The target was ribosomal RNA large subunit methyltransferase H from Actinomycetota.

Target sequence: MAARVDLLAVGSLHRDLSPAARHYLDLLRPLMTVRVREIKEVSLRGRAEAEVLREEGRRLLAAWPQAPVVFALAADGEALDSETFAKRLQLAFERGGAGFVIGGSLGMAADVRARASDVLSLSAFTLPHQLARVVLLEQLFRAGKILRGEPYHH

Starting binder sequence: SFFDGIPDPLLRKSLENVADLASAGKFDDADAAIQKDFKKLPTEAKKRAFVEYGNILVLSLRLFHAR

Here is the predicted structure of the unmutated complex.
């Protein structure tokens, strides 16, 4: 079983969120191996939104996680409770690892979504993409605790 | 700002206030603002989002100040 997570995200994390992301990455270390890869954001300056989506989509597809199961995160994806998410993560680990893909401020292109194994939602409410990254890390920590049979207190 | 992705102006403004307090090191005030201001939001989904995002912001900025 390969408890490995590849996280692919658009852009650098805002400095105000970096301490929280580091905190959860540190907590995750004994539970799973998490590697984070960032692709550069495409500037909206002088570009249509469709151009930004297409180019960020190309960058995401070019950097696609090698994991056998890759989840895309989108507001209209399948919402899962923590127990169900932990079971999905465990199944992905049994197959060789899990990938997660988070788009930019405009979301992600349709061909990126189509490449994913599944599309998941972290919240019933739309998350800004940088908050989504931190929420994913927290949800992964919660799932790791569940898989070890440890209580989670938040 | 990463608040730009939040279309609801009341939710956005409430989170900006929490972030301003926490950035100033006023963590007890920021926590109190979360507890008080979530009641102003019209739906349970917005209340949960405010509390969850607010708590992440306070955690992150508290850790930043601790360095």
């Amino acid at each position: 079983m390969a408890a490995r997570v590849d996280l692919l995200a658009v852009g650098s994390l805002h400095r105000d969120l970096s301490p929280a992301a580091r905190h959860y990455l540190d907590l995750l270390r004994p539970l799973m191996t998490v590697r984070v890869r960032e692709i550069k954001e495409v500037s909206l300056r002088g570009r249509a939104e469709a151009e930004v989506l297409r180019e960020e989509g190309r960058r995401l597809l070019a950097a696609w996680p090698q994991a056998p199961v890759v989840f895309a995160l989108a507001a209209d994806g399948e919402a899962l409770d923590s127990e169900t998410f932990a079971k999905r993560l465990q199944l992905a680990f049994e197959r060789g690892g899990a990938g997660f893909v988070i788009g930019g401020s405009l979301g992600m292109a349709a061909d990126v979504r189509a490449r994913a194994s599944d599309v998941l939602s972290l919240s019933a409410f739309t998350l800004p993409h940088q908050l989504a990254r931190v929420v994913l890390l927290e949800q992964l920590f919660r799932a790791g605790k569940i898989l070890r049979g440890e209580p989670y207190h938040h | 700002s990463f608040f730009d992705g939040i279309p609801d102006p009341l939710l956005r403004k409430s989170l900006e206030n929490v972030a301003d307090l926490a950035s100033a090191g006023k963590f007890d005030d920021a926590d109190a603002a979360i507890q008080k201001d979530f009641k102003k939001l019209p739906t349970e989904a917005k209340k949960r989002a405010f509390v969850e995002y607010g708590n992440i912001l306070v955690l992150s900025l508290r850790l930043f100040h601790a360095r």

All structures here were predicted, and every binding outcome was computed from them rather than measured.

## Glu52Pro

The first candidate put proline in place of Glu52, a residue in the binder's third helix that sat near another negative charge, the target's Glu138. The swap was expected to reduce affinity, so the starting design remained the parent sequence, the best design so far.

The variant could not be placed reliably on the target. Proline lacks the backbone NH that a helix needs for hydrogen bonding, and the disruption probably outweighed any relief from charge repulsion.

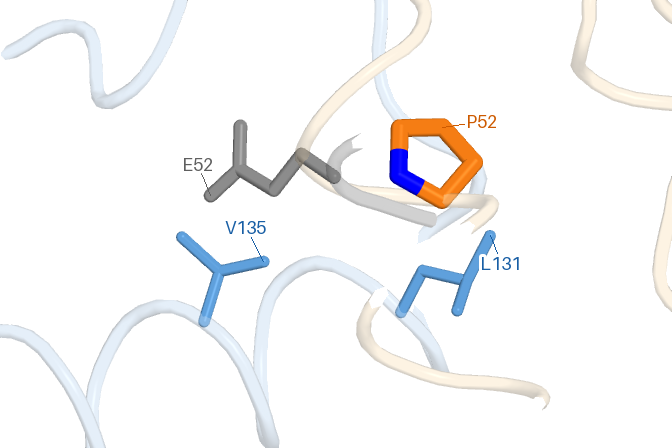
Glu52Pro laid onto the parent's pose, with the old side chain in gray, the new one in orange and target residues Leu131 and Val135 in blue. Here and below, any dashes link polar atoms that lie close in one sampled model; the text goes by what most predictions agree on, which may be fewer bonds.

## Leu61Ile

Further along helix 3, Leu61 rested against the target's Asp16. Exchanging it for isoleucine left predicted affinity essentially unchanged, and the parent sequence kept its leucine.

Ile61 made no consistent contact with the target, which suggested that touching Asp16 contributed little in itself.

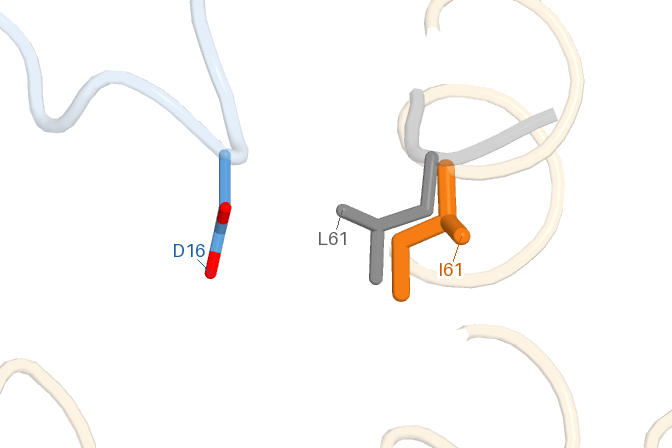
Leu61Ile beside the target's Asp16.

## Leu11Met

In the binder's first helix, Leu11 lay against the target's Phe125. A methionine here was expected to make little difference to affinity and was not adopted.

Met11 had no lasting contact with Phe125. That contact may have been dispensable, with a flexible, nonpolar side chain filling leucine's place in the binder adequately.

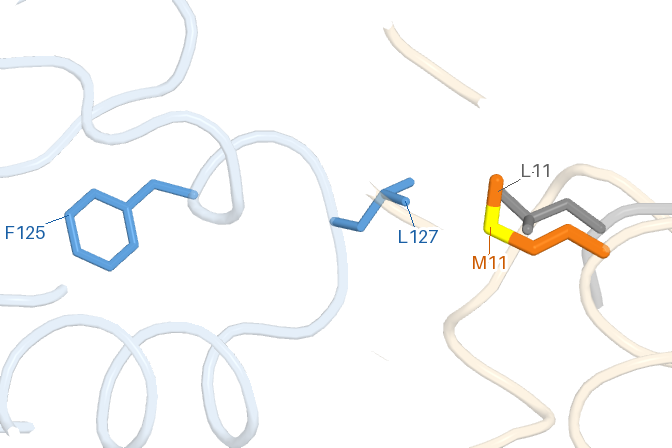
Leu11Met with target residues Phe125 and Leu127.

## Gly5Glu

Gly5, in the binder's N-terminal loop, only grazed the target's Pro128. Replacing it with glutamate was expected to enhance affinity, and this candidate became the parent sequence.

Glu5 leaned on the target's Ser105 and Pro128 and formed hydrogen bonds with both the backbone and the side chain of His129. The gain plausibly came from reaching polar groups that glycine, having no side chain, could not. A less flexible loop may also have helped.

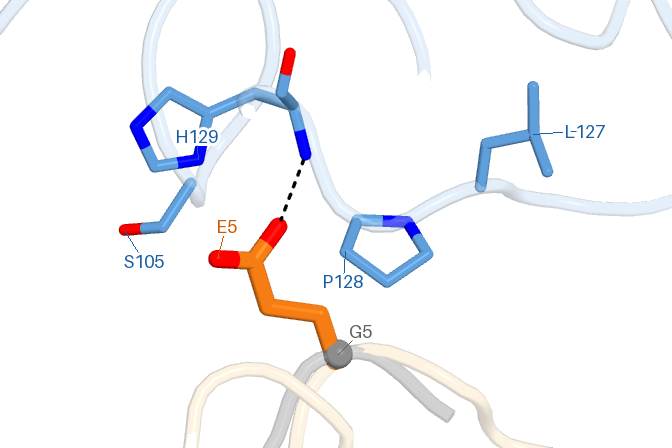
Gly5Glu among target residues Ser105, Leu127, Pro128 and His129.

## Ile56Ser

The next swap introduced serine at Ile56, where helix 3 met the target's Val134 and Val135. A large reduction in affinity was predicted, and isoleucine stayed.

No dependable bound arrangement emerged. The valines offered a hydrophobic surface well suited to isoleucine, and a small, polar serine probably left it poorly covered.

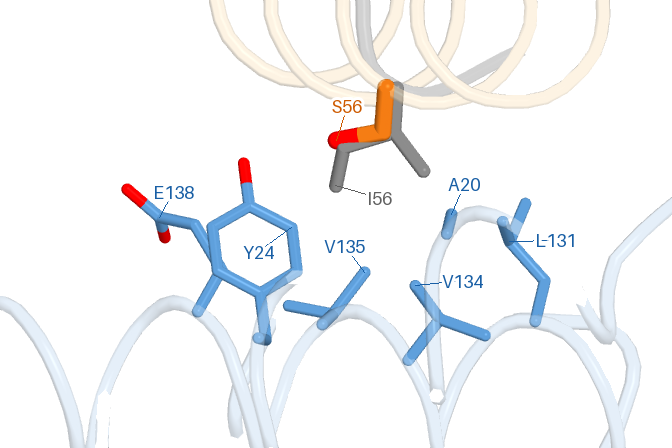
Ile56Ser laid onto the parent's pose, with target residues including Leu131, Val134, Val135 and Glu138.

## Leu59Ala

Leu59, about a turn further along helix 3, nestled against the target's His23 and Tyr24. Trimming it to alanine was expected to reduce affinity, so the swap was dropped.

The binder's position on the target became uncertain. Alanine's methyl group was presumably too short to reach the aromatic rings that leucine had covered.

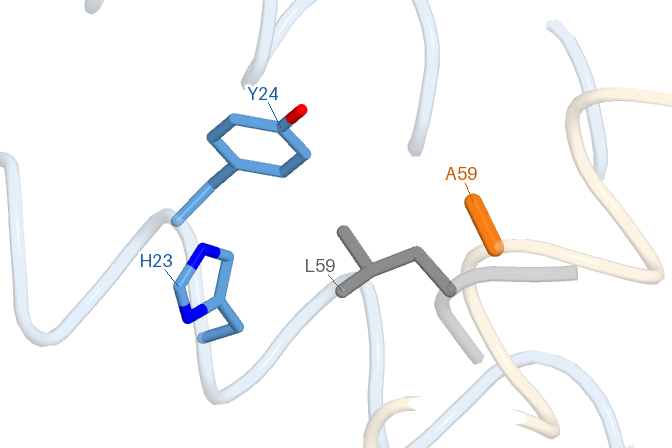
Leu59Ala next to the target's His23 and Tyr24.

## Tyr53Leu

This candidate substituted leucine for Tyr53 in helix 3. The tyrosine had hydrogen-bonded to the target's Ser123 and touched Phe125, Leu127, Leu131 and Val135. The swap was expected to enhance affinity greatly, and it joined Gly5Glu in the parent sequence.

Leu53 itself touched only the target's Leu127 and Leu131, but contacts appeared elsewhere. The binder's Asp8 and Leu41 reached the target's Phe125, and the binder's Glu52 formed a salt bridge with the target's Arg142. A smaller hydrophobic side chain may have let the surrounding surfaces settle together, more than repaying the lost hydrogen bond.

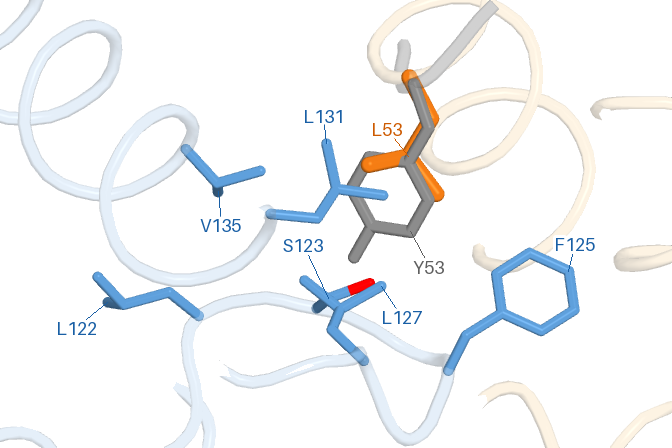
Tyr53Leu with target residues including Ser123, Phe125, Leu127, Leu131 and Val135.

## Leu11Phe

Leu11 in helix 1, still in contact with the target's Phe125, was next changed to phenylalanine. Predicted affinity fell, and the parent sequence stood.

Phe11 also touched Phe125, and the binder's Phe2 gained contact with the target's Leu131. However, the binder's Asp8 and Leu41 came away from Phe125, and its Pro7 left the target's Thr126. Since methionine had been tolerated, the likely trouble was a broad, rigid ring crowding its neighbors.

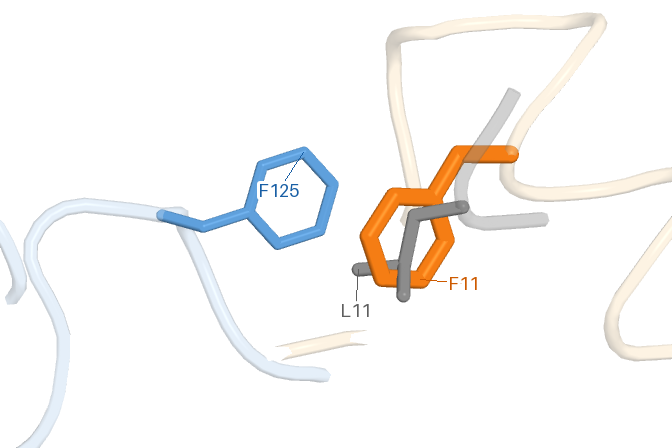
Leu11Phe beside the target's Phe125.

## Leu61Lys

Lysine then replaced Leu61, the helix 3 residue adjoining the target's Asp16. This was expected to reduce affinity sharply and was not carried forward.

Although a salt bridge to Asp16 might have seemed possible, the prediction gave no trustworthy complex. Isoleucine had lost the Asp16 contact without penalty, so nonpolar character probably mattered more here, perhaps for the binder's own packing.

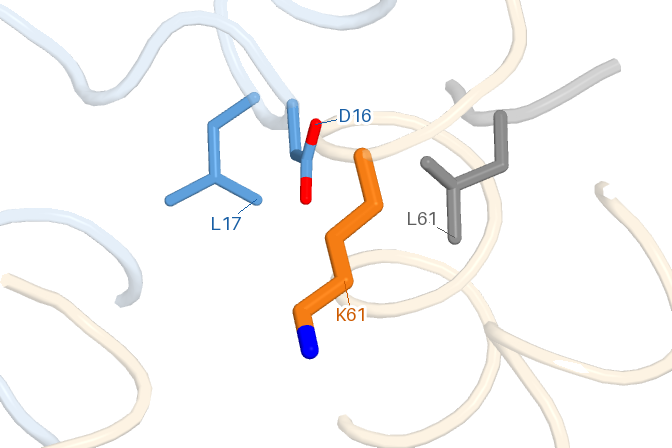
Leu61Lys laid onto the parent's pose, near target residues Asp16 and Leu17.

## Ser60Met

Ser60 in helix 3 sat against the target's Ala20 and hydrogen-bonded to the backbone of Asp16, Leu17 and Ala20. With methionine in its place, a steep drop in affinity was expected, and serine was retained.

Met60 touched the target's Asp16 and Leu17 but made none of those hydrogen bonds. The binder's N-terminal loop suffered too: Phe2 lost the target's Pro128, and Glu5 lost the target's Ser105 and its bond to the His129 side chain. The site apparently suited a small hydroxyl tucked against the target's backbone, whereas methionine may have wedged the surfaces apart.

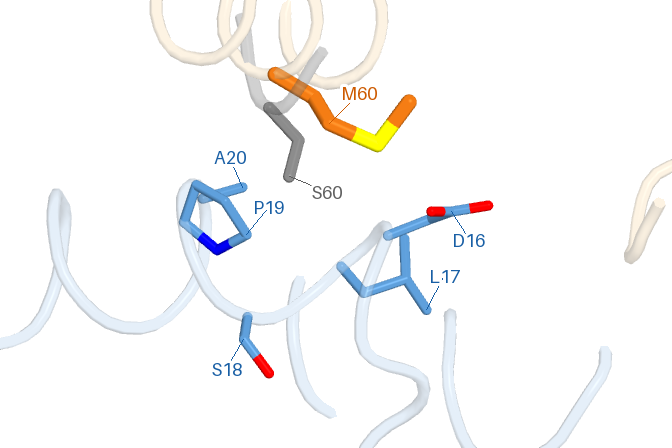
Ser60Met with the target's stretch from Asp16 to Ala20.

## Phe64Gln

Near the end of helix 3, Phe64 lay against the target's Pro19. The candidate with glutamine here was expected to have reduced affinity and was set aside.

Gln64 hydrogen-bonded to the target's Asp16 and the backbone of Arg15, while the binder's Phe2 picked up the target's Leu131. Yet the Pro19 contact disappeared, and the binder's Asp8, Leu41 and Lys46 all parted from the target's Phe125. Aromatic rings stack well on proline, and the new hydrogen bonds seemingly could not replace that anchor.

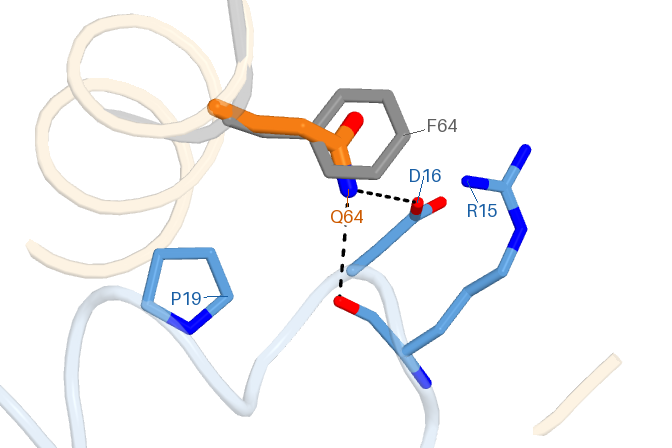
Phe64Gln with target residues Arg15, Asp16 and Pro19.

## Arg67Gln

The binder's last residue, Arg67, had no persistent partner on the target. Swapping it for glutamine was expected neither to enhance nor to reduce affinity appreciably, so arginine remained.

Gln67 merely brushed the target's Pro19 and Arg22, as might be expected of a chain end with little part in the interface.

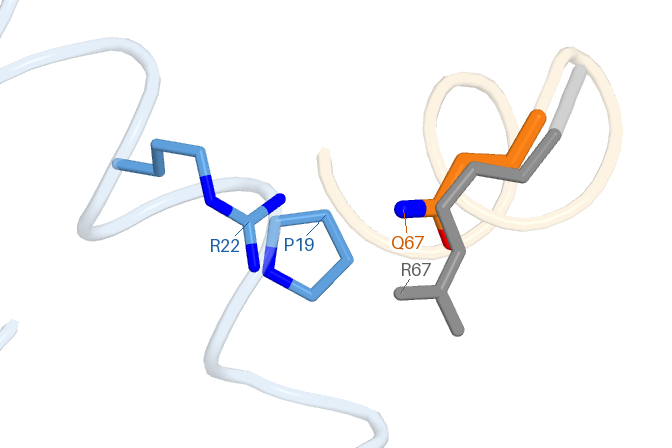
Arg67Gln near the target's Pro19 and Arg22.

## Thr43Ser

Serine was tried at Thr43, a binder loop residue with no regular target contact. Expected affinity held about level, and the parent sequence was unchanged.

Ser43 likewise stayed clear of the target, which probably explained the tolerance. A contact between the binder's Ile56 and the target's Glu138 vanished at no evident cost.

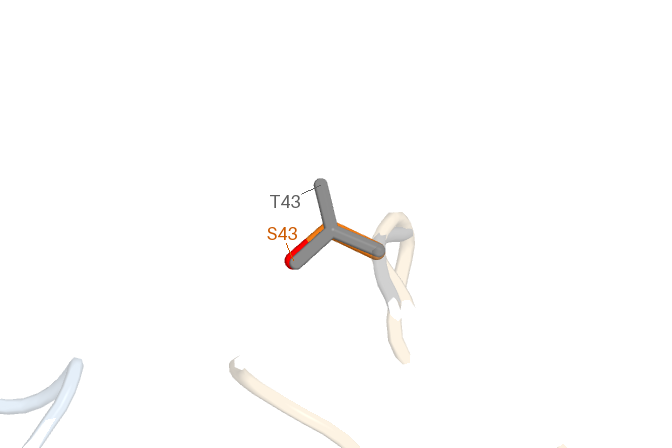
Thr43Ser, with no target residue close enough to be drawn.

## Leu41Phe

Nearby, the binder's loop residue Leu41 touched the target's Phe125. A swap to phenylalanine was expected to enhance affinity, and it entered the parent sequence alongside Gly5Glu + Tyr53Leu.

Phe41 kept the same partner, while the binder's Phe2 and Ile56 lost contact with the target's Pro128 and Glu138, respectively. The contacts alone did not explain the gain. One possibility was that ring-to-ring packing covered Phe125 better, with the loop accommodating bulk more easily than position 11 had.

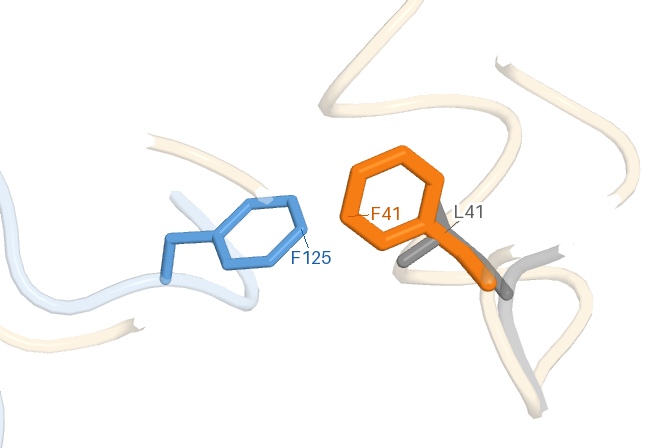
Leu41Phe beside the target's Phe125.

## Leu63Tyr

Leu63 in helix 3 spanned the target's Pro19 and His23. Tyrosine at this position gave much the same predicted affinity and was not taken up.

Tyr63 held on to Pro19 but not His23, and the binder's Leu59 gained contact with the target's Ala20. These changes may have roughly cancelled out.

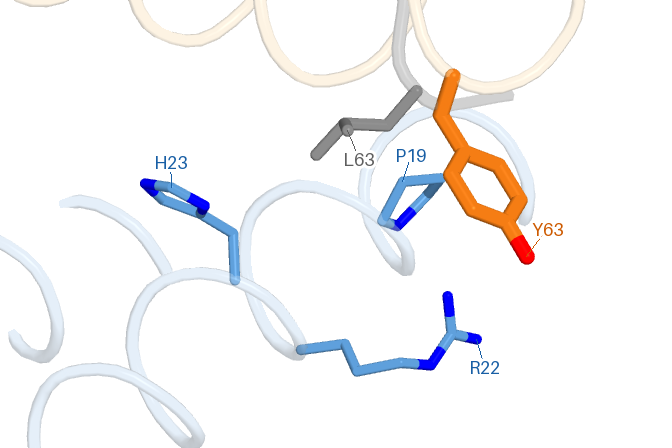
Leu63Tyr with target residues Pro19, Arg22 and His23.

## Phe64Tyr

Another helix 3 candidate changed Phe64, now touching the target's Arg15 as well as Pro19, to tyrosine. No real shift in affinity was expected, and phenylalanine stayed.

Tyr64 preserved the Pro19 contact and hydrogen-bonded to Arg15. Together with the glutamine result, this suggested that the ring was the useful feature and that hydrogen bonds here added little.

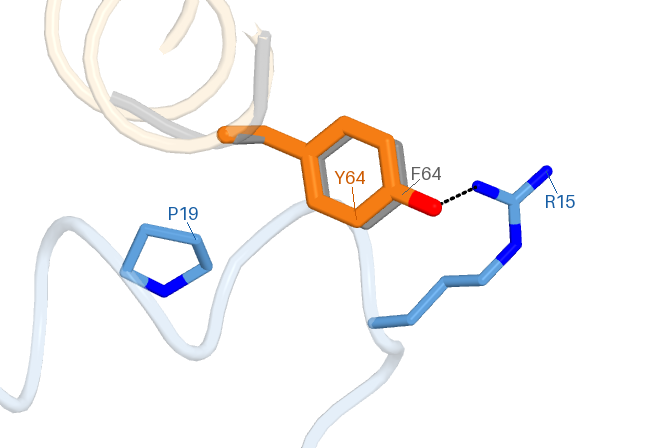
Phe64Tyr next to the target's Arg15 and Pro19.

## Ile6Tyr

In the binder's N-terminal loop, Ile6 rested on the target's Pro128. Converting it to tyrosine was expected to reduce affinity substantially, and the parent sequence kept isoleucine.

Tyr6 still touched Pro128 and also reached the target's Leu131, while the binder's Phe50 met the target's Phe125. These added contacts did not account for the result, though the larger ring may have strained the loop.

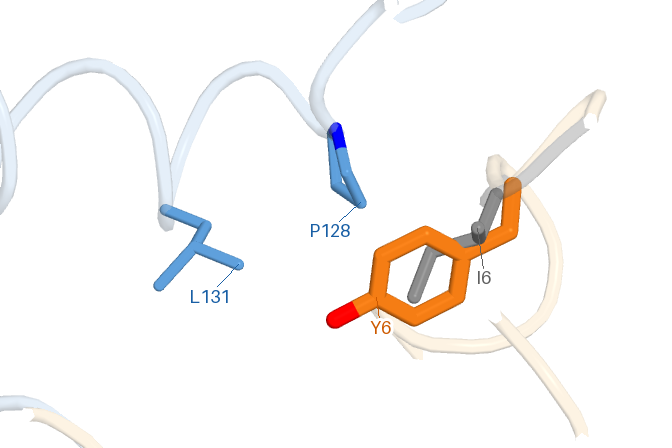
Ile6Tyr with target residues Pro128 and Leu131.

## What the predictions favored

The best design overall carried Gly5Glu + Leu41Phe + Tyr53Leu. Its interface was predicted with confidence, and the swaps together were expected to enhance affinity greatly over the start.

Final binder sequence: SFFDEIPDPLLRKSLENVADLASAGKFDDADAAIQKDFKKFPTEAKKRAFVELGNILVLSLRLFHAR

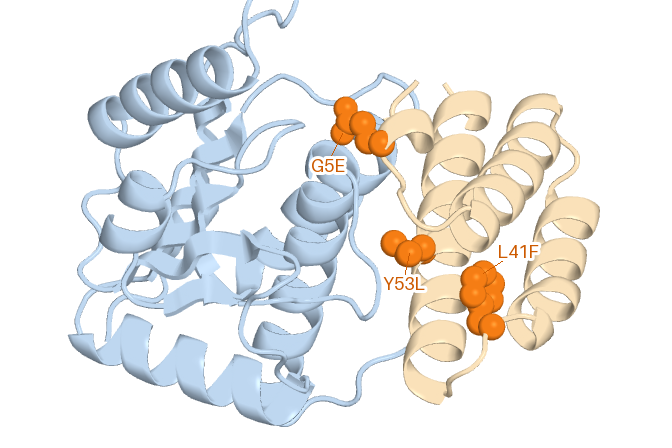
The whole final complex, with the target in pale blue, the binder in pale orange and the side chains that differ from the start as orange spheres.

The predictions favored a binder with a largely hydrophobic face on helix 3. That meant leucine rather than tyrosine at position 53 against the target's Leu127 and Leu131, Ile56 against its Val134 and Val135, and Leu59 against its His23 and Tyr24. The same helix did best with a small, hydrogen-bonding serine at position 60 beside the target's backbone, a nonpolar residue at 61, and an aromatic ring at 64 over the target's Pro19.

In the binder's loops, the preferred residues were phenylalanine at position 41 for the target's Phe125, and Glu5 and Ile6 for its Pro128. Glu5's hydrogen bonds to the target's His129 were absent from the final model, so their importance remained uncertain. Binder positions 43, 63 and 67 tolerated the swaps tried without benefit.

The changes the predictions argued against were proline within helix 3, small side chains at binder positions 56 and 59, lysine at 61, loss of the ring at 64, and extra bulk in the form of methionine at 60 or aromatic rings at 6 and 11.